# Shaping an antibody against an acyl carrier protein

A serine at the start of a helix is the landmark of this site on the target, an acyl carrier protein from Clostridia. The binder is an antibody Fv, with its heavy and light chains each numbered sequentially.

Target sequence: MFERTVAILADHFDGDASEITRESALVDDLGLSSLEVITIVSEFESEFDIEVPDRVIPTLRTVGDIVDYLEKNAE

Starting design: VH: QVQLVQSGAEVKKPGSSVKVSCKASGYTFTYRYINWVRQAPGQGLEWMGRVRFKNGKTDYAEKFKKRVTITADKSTSTAYMELSSLRSEDTAVYYCARLIGTEDGLAYWGQGTLVTVSS VL: EIVLTQSPDFQSVTPKEKVTITCSANSALFFVYWYQQKPDQSPKLWVHGTSNLASGVPSRFSGSGSGTDFTLTINSLEAEDAATYYCHHDWDLPWTFGGGTKVEIK

The predicted pose of the binder on its target:
């Protein structure tokens, strides 16, 4: 799951995918705006055929938060 | 324990420059951004820009873009903000910060650096 | 550039009364952050994602809102809540803050 998550994030992150860890903060470390995060969540929804409720999106602050959500909710 | 420790207060004349340092300790900031925010006496918070330690990538607020240079030295975990062509309205406390933080880490603000610009 | 307008600029409130602070954006945001700042101190992250209290923030605080209008509420004001509160966004660069709302104990 982590590798697939990083692959999607790497298309939006101006840096190397190898720099991304579970602890990477989406905004403060990867430099993403919250607008960009919402766009990326839409890509996760499509890739994993899931819905991410609006109330959940603000709780996704690190790469690890995304991975944990996907592992729990994607089948 | 992550700390952002800033250089001391400065008094400057109009037209000069100031360079404020911000040393990160207790954590490696190689892949992280550090923000600079200022606050004039009795006024609100004003975002100036940010820098990423790994590659020196910067983003600046348009208001400061022509006068501010934000840099990072990853070998010393130290970020710098230099403001040129100082005016009296640049009198403010200058903060370095991680604005949002992570689940285990709070947002970290430096203690602030007072820069006074007086004739 | 996104402008955050806070209201009121200043409130003097009797202890135990409710405080309401508003933050209006000039374009729609998904969420905001709130910071608390006391005199001569650095700001502290108080609320993230509109409604999520930062660690150690008392449950008498709550955040709400969507679109362009966001609210920070103090249910029953305590003396230690006297401070200036700022809303903030990371929707699109540049980041900006609201002008602040100063809350005092009457």
């Amino acid at each position: 799951m982590f590798e697939r998550t990083v692959a999607i994030l790497a298309d939006h992150f101006d840096g190397d995918a190898s720099e991304i860890t579970r602890e990477s903060a989406l905004v403060d470390d990867l430099g993403l705006s919250s607008l960009e995060v919402i766009t990326i969540v839409s890509e996760f929804e499509s890739e994993f055929d899931i819905e991410v409720p609006d109330r959940v999106i603000p709780t996704l602050r690190t790469v690890g938060d995304i991975v944990d959500y996907l592992e729990k909710n994607a089948e | 324990q992550v700390q952002l420790v800033q250089s001391g207060a400065e008094v400057k004349k109009p037209g000069s420059s100031v360079k404020v340092s911000c040393k990160a300790s207790g954590y490696t900031f190689t892949y992280r951004y550090i923000n600079w925010v200022r606050q004039a006496p009795g006024q609100g918070l004003e975002w100036m820009g940010r820098v990423r330690f790994k590659n020196g990538k910067t983003d600046y607020a348009e208001k400061f873009k022509k006068r501010v240079t934000i840099t990072a030295d990853k070998s010393t975990s130290t970020a710098y903000m230099e403001l040129s062509s100082l005016r009296s309205e640049d009198t403010a406390v200058y903060y370095c910060a991680r604005l949002i933080g992570t689940e285990d880490g709070l947002a970290y603000w430096g203690q602030g650096t007072l820069v006074t610009v007086s004739s | 550039e996104i402008v955050l307008t806070q209201s009121p600029d200043f409130q003097s409130v009797t202890p135990k009364e409710k405080v309401t602070i508003t933050c209006s954006a000039n374009s729609a945001l998904f969420f905001v952050y709130w910071y608390q700042q006391k005199p001569d101190q650095s700001p502290k992250l108080w609320v993230h994602g509109t409604s999520n209290l930062a660690s150690g923030v008392p449950s008498r605080f709550s955040g709400s809102g969507s679109g362009t209008d966001f609210t920070l509420t103090i249910n029953s004001l305590e003396a230690e809540d006297a401070a200036t509160y700022y809303c903030h966004h990371d929707w699109d660069l540049p980041w900006t803050f609201g002008g602040g709302t100063k809350v005092e104990i009457k």

All structures and binding outcomes here come from computed models of the complex, with nothing measured. Each step makes one or two replacements in the template, the best design so far, and only an improvement is carried forward.

## Around target D28 and S34

Are heavy Y33E and heavy T102V, together, something I'd regret ordering? Probably, as predicted binding gets far worse. In the template, heavy Y33 in CDR-H1 lies against target D28, D29 and G31 and shares a backbone hydrogen bond with D28, while heavy T102 in CDR-H3 touches target T62. The variant cannot be placed reliably. A glutamate beside two aspartates is a plausible cause, but this step cannot separate the replacements.

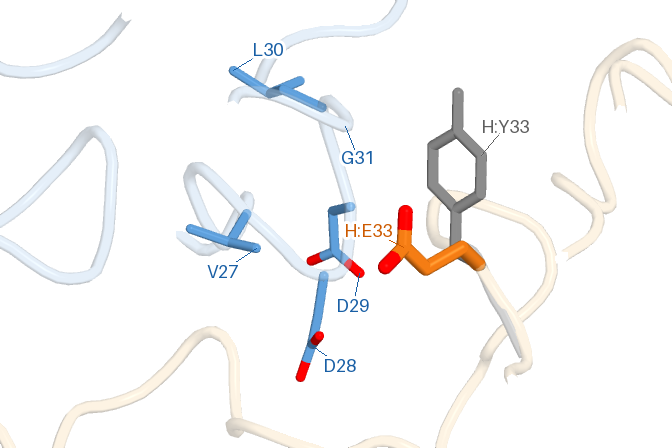
Heavy Y33E, laid onto the earlier pose near target D28, D29 and G31, with the old side chain gray, the new one orange and target residues blue. These views use one predicted model apiece and draw its polar contacts as dashes; the text counts only contacts that most of the models share.

Does light F31T raise, lower or preserve binding? It lowers it sharply in the prediction. The ring of light F31, in CDR-L1, rests on target S34 and P58, and with threonine the model finds no dependable pose. Proline makes a good partner for an aromatic face, and a short, branched side chain probably cannot cover the same surface.

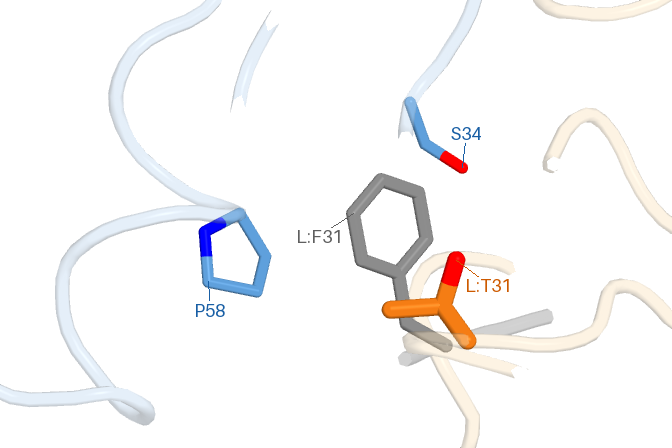
Light F31T with target S34 and P58.

How would you characterise the impact of light G49S on the bound state? The modelled bound state is essentially unaltered. Glycine and serine at this CDR-L2 position both just graze target P58. Elsewhere, heavy K57 gains contact with target D14, and light W91 loses a backbone hydrogen bond to target S34. There seems to be room for a small side chain but little reward, so the template stays.

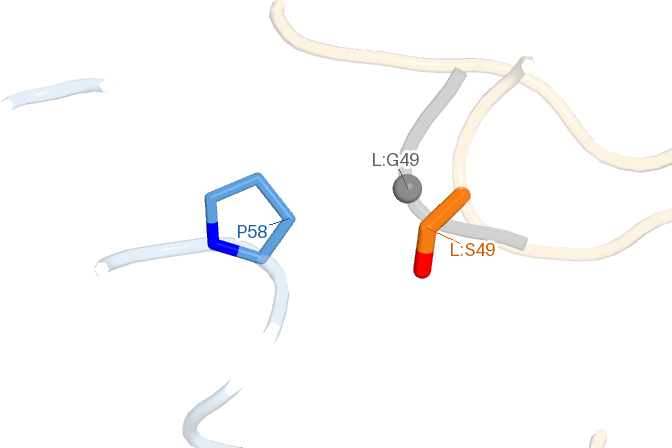
Light G49S beside target P58.

If you tried heavy Y33H, what would you anticipate? A steep decline in predicted binding, with no trustworthy pose. Histidine keeps a ring and could in principle make the same backbone bond to target D28, yet it is smaller and more polar. Since this replacement stands alone, it suggests that the tyrosine side chain itself matters in the fit against target D28, D29 and G31.

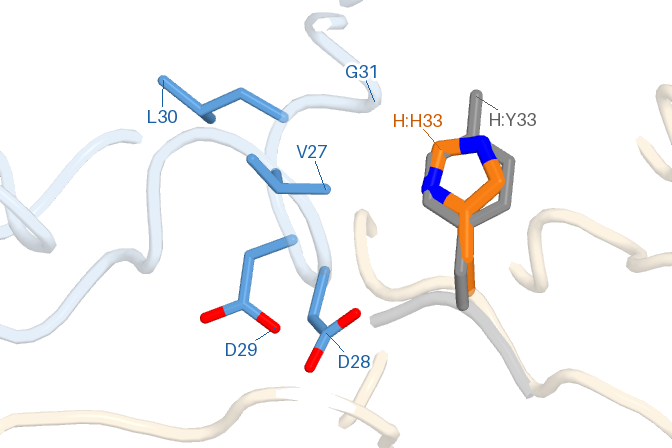
Heavy Y33H beside the target stretch from V27 to G31.

Is binding preserved in the light D90G variant? No, it is predicted to fall greatly. Light D90, in CDR-L3, touches target V27 and hydrogen-bonds to target S34 through both backbone and side chain. The glycine variant has no reliable placement. Removing the carboxylate takes away a good acceptor for the serine, and may also loosen the loop that presents the backbone bonds.

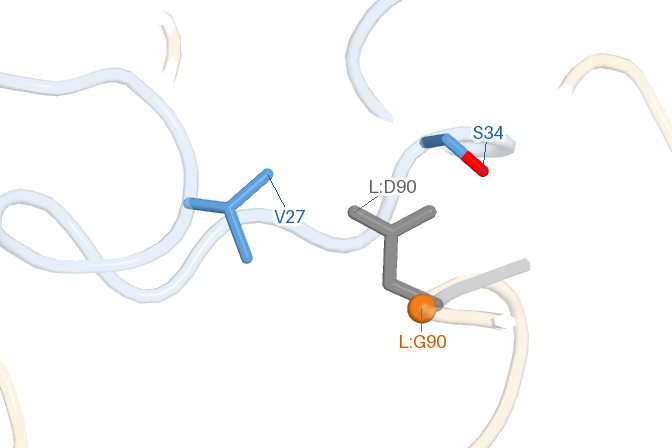
Light D90G, laid onto the earlier pose, with target V27 and S34.

After heavy G101R, how well does this binder bind? Probably far less well, according to the model, which cannot settle on a complex. Heavy G101 in CDR-H3 hydrogen-bonds through its backbone to target D28. Arginine might look attractive near an aspartate, but so close an approach likely leaves little room for it, and target R61 is a like charge nearby.

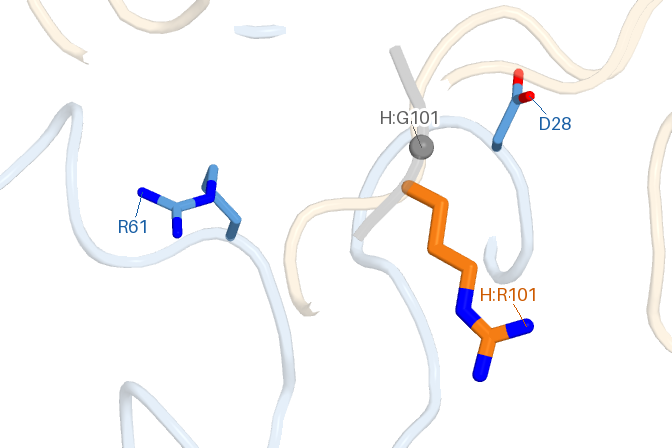
Heavy G101R with target D28 and R61.

## The flanks of the site and CDR-H3

Would I regret ordering light F30T? Probably, since predicted binding gets worse. Light F30, in CDR-L1, spans target I38, D54, I57 and P58, whereas threonine reaches only I38. The complex still forms in the model, and heavy K57 picks up contact with target D14. That evidently does not make up for uncovering a largely hydrophobic patch, which suits a broad ring.

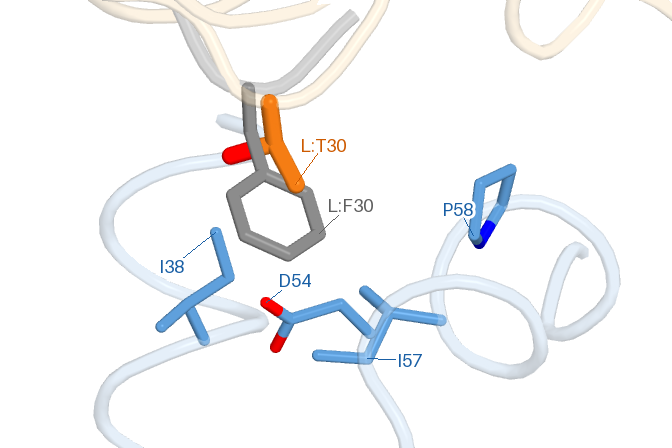
Light F30T with target I38, D54, I57 and P58.

Does heavy N55E raise, lower or preserve binding? It raises predicted binding, and this variant becomes the template. The asparagine, in CDR-H2, only brushes target D14, and the glutamate has no lasting target contact. The changes appear elsewhere. Heavy Y31 now lies against target F13 and G15 and hydrogen-bonds to the backbone of D16, while heavy R50 loses its packing on target G31 and heavy R52 its packing on target F13. The benefit may therefore be indirect, through a reseating of the heavy loops.

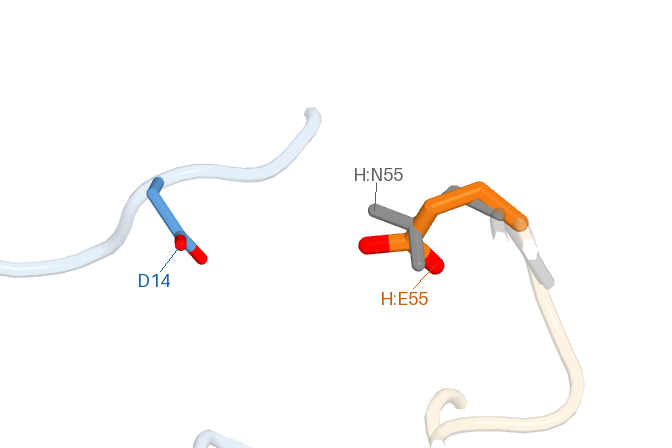
Heavy N55E near target D14.

What do heavy K57R and heavy T102I together do to the bound state? The model shows it strongly destabilised, with no credible pose. In the current template, heavy K57 in CDR-H2 forms a salt bridge with target D14, and heavy T102 sits against target A25 and T62. Arginine keeps the charge but changes its geometry, while isoleucine trades a hydroxyl for hydrophobic bulk. Both steps that change heavy T102 fare badly, but neither isolates it.

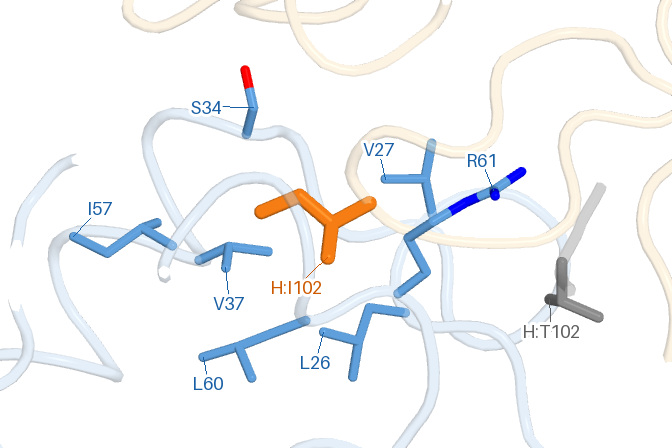
Heavy T102I, laid onto the earlier pose, with target residues including V27, I57, L60 and R61.

What would you anticipate from heavy L99Q with light D90R? A large decline in computed binding. Heavy L99 in CDR-H3 hardly meets target D28, whereas light D90 is closely engaged with target V27 and S34. The variant cannot be positioned with confidence. Putting a long cation in place of a short acceptor is the likelier culprit, given the earlier glycine result, although the glutamine may contribute.

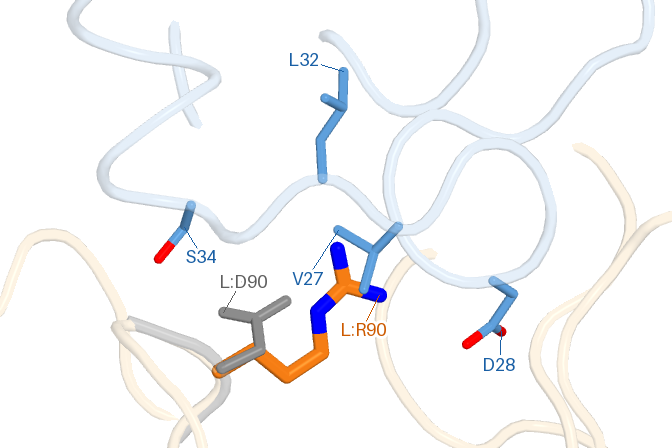
Light D90R, laid onto the earlier pose, with target V27, D28, L32 and S34.

Is binding preserved with heavy R98K and light H48Q? No, the prediction is much poorer. The lysine, in CDR-H3, retains the arginine's packing on target D28 and salt bridge to D29. The glutamine, a framework residue, still touches target R61 but lacks the histidine's hydrogen bond to it.

Backbone bonds also disappear from heavy I100 to target R61 and from heavy G101 to target D28, as does a salt bridge from heavy R52 to target D14. New contacts from heavy R52, K54 and L99 do not compensate. Keeping a charge pair seems insufficient when the surrounding bonds shift, whichever replacement is responsible.

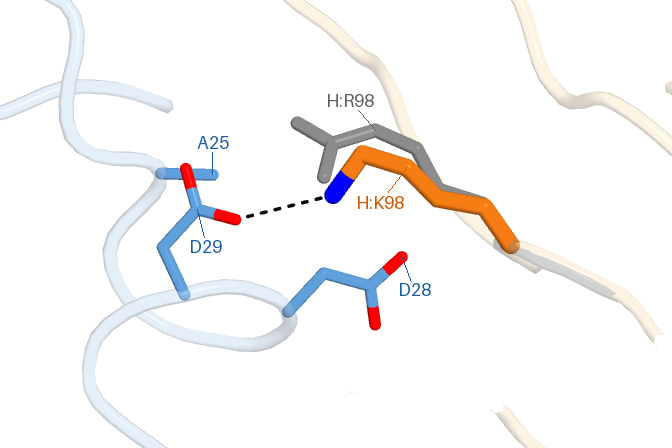
Heavy R98K with target A25, D28 and D29.

How well does the binder do after heavy I100H? It is expected to bind far less well. Heavy I100 presses on target V27, while its backbone hydrogen-bonds to target D28 and R61. With histidine, the pose becomes uncertain. A flat, polar ring is probably a poor substitute for an aliphatic side chain against valine, and could unsettle those backbone bonds.

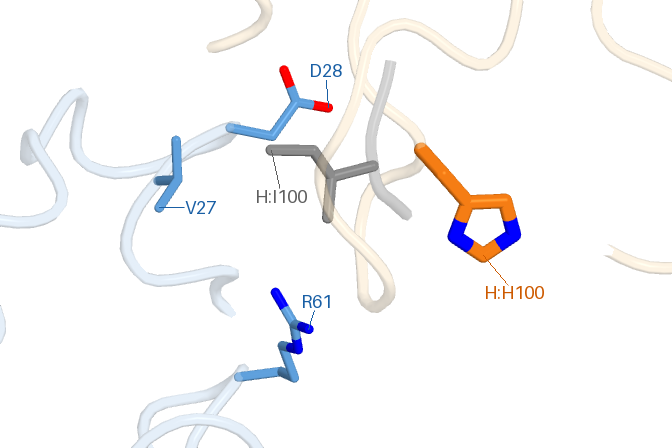
Heavy I100H with target V27, D28 and R61.

## CDR-H1 and its partners

Is heavy Y31W an order I'd regret? Probably, because modelled binding worsens. The tyrosine touches target F13, G15 and E19 and hydrogen-bonds to the backbone of D16. Tryptophan keeps that packing and extends it to D16, but hydrogen-bonds to E19 instead. Meanwhile, heavy L99 gains a backbone bond to target D28, and heavy G101 loses one to target R61. The tyrosine's bond may be worth more than the extra surface.

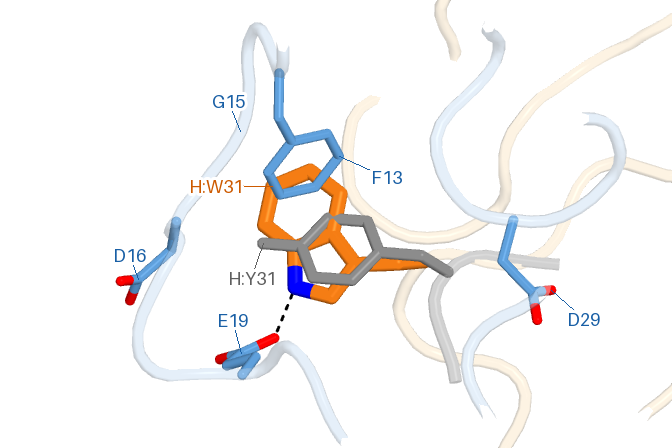
Heavy Y31W with target F13, G15, D16, E19 and D29.

Do heavy F29Y and heavy R52N together raise, lower or preserve binding? They raise it in the model, and both enter the template. Heavy F29 only skims target D29, and heavy R52 in CDR-H2 forms a salt bridge with target D14. Neither new residue holds a steady target contact, though heavy R50 regains its packing on target G31. The contacts do not really explain the gain or assign credit, but that salt bridge appears dispensable.

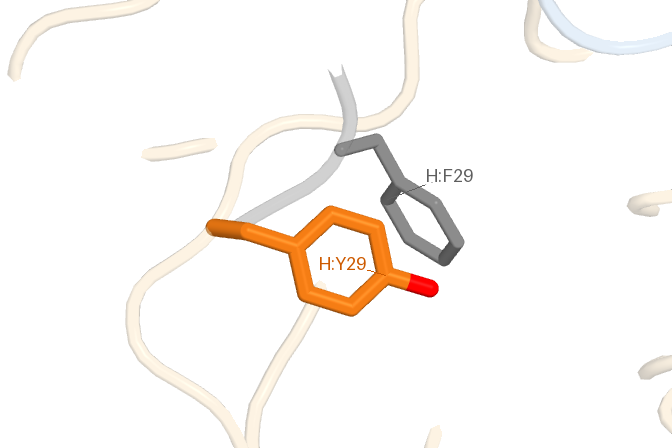
Heavy F29Y, with the old binder laid onto the new pose and no target residue close enough to be drawn.

How do heavy Y33F and heavy I100D affect the bound state? It is predicted to be severely destabilised, leaving no convincing pose. Heavy Y33, which meets target D28 and G31, loses only its hydroxyl. Heavy I100, which rests on target V27, becomes a negative charge next to target D28. The aspartate looks more disruptive, but both positions have already proved sensitive, so this step cannot tell whether the hydroxyl matters.

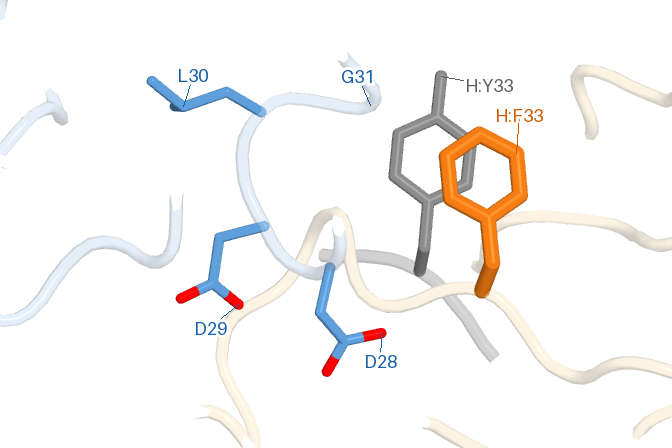
Heavy Y33F with target D28, D29, L30 and G31.

If you combined heavy R32G with light D92F, what would you anticipate? Essentially no change in predicted binding, so the template stands. Heavy R32 leans on target D29, while glycine merely grazes D28 and D29. In CDR-L3, light D92 brushes target S33, and phenylalanine adds only a faint touch of L35. Heavy Y31 gains contact with target D29, and light D90 loses contact with target V27. Neither original side chain seems essential, unless the effects cancel.

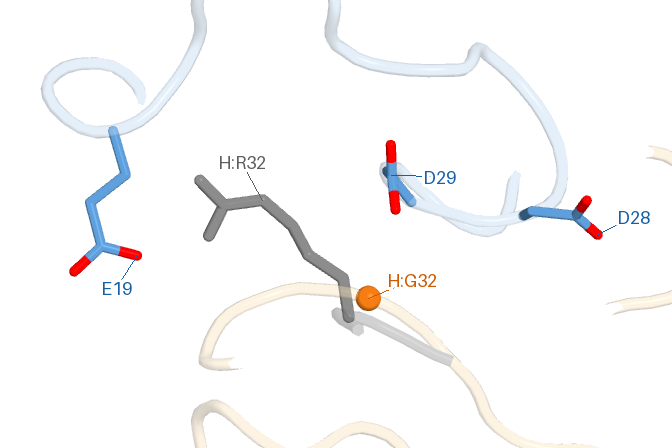
Heavy R32G with target E19, D28 and D29.

Is binding preserved with heavy R32E and heavy N52L? It is preserved and improved in the prediction, and both are carried forward. The glutamate touches target D29 as the arginine did, despite the like charge. The leucine just reaches D29, where the asparagine had no stable contact. Heavy Y33 gains packing on target L30, while heavy K57 loses its salt bridge to target D14 and heavy E55 comes near target D16, another like charge. Better packing may outweigh these electrostatic costs, but neither replacement can be credited alone.

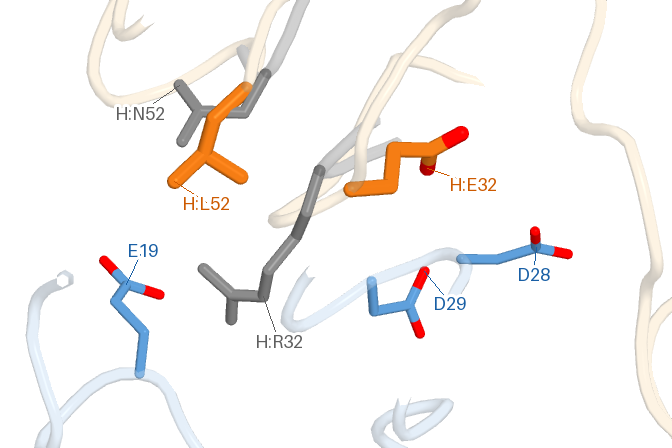
Heavy R32E and heavy N52L with target E19, D28 and D29.

## What this target wants

The best design carries heavy F29Y, R32E, R52L and N55E. Its modelled interface is confident, and its predicted binding is far better than that of the starting design.

Final design: VH: QVQLVQSGAEVKKPGSSVKVSCKASGYTYTYEYINWVRQAPGQGLEWMGRVLFKEGKTDYAEKFKKRVTITADKSTSTAYMELSSLRSEDTAVYYCARLIGTEDGLAYWGQGTLVTVSS VL: EIVLTQSPDFQSVTPKEKVTITCSANSALFFVYWYQQKPDQSPKLWVHGTSNLASGVPSRFSGSGSGTDFTLTINSLEAEDAATYYCHHDWDLPWTFGGGTKVEIK

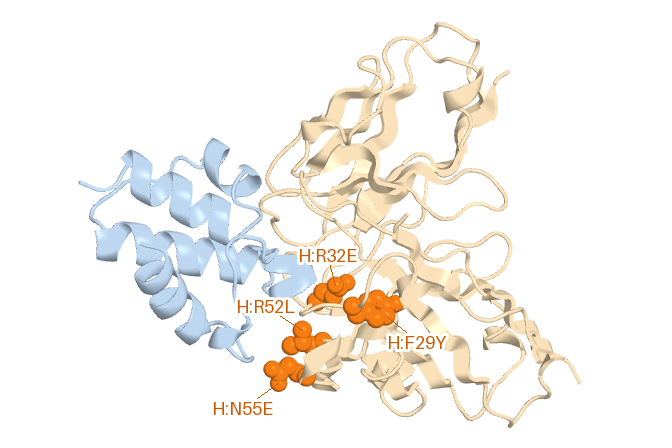
The final complex, with the target pale blue, the binder pale orange and side chains that differ from the start as orange spheres.

On the light chain, the predictions favor aromatic rings at F30 and F31 over the target surface from S34 and I38 to P58, and a short acceptor at D90 for target S34. Light W91 also grips target S34, L35 and I38, though it is never varied.

On the heavy chain, they favor tyrosines at 31 and 33 against the target's F13 to E19 and D28 to G31 stretches, aliphatic I100 on target V27, and G101 for a close backbone approach to target D28. Heavy R98, heavy T102 and light H48 seem worth keeping, though they are only changed in pairs.

The predictions argue against shrinking the contact rings, crowding CDR-H3 or assuming that an acidic target always rewards positive charge. The gains all come from the rim, in steps that change heavy 29, 32, 52 and 55 and leave the central residues in place.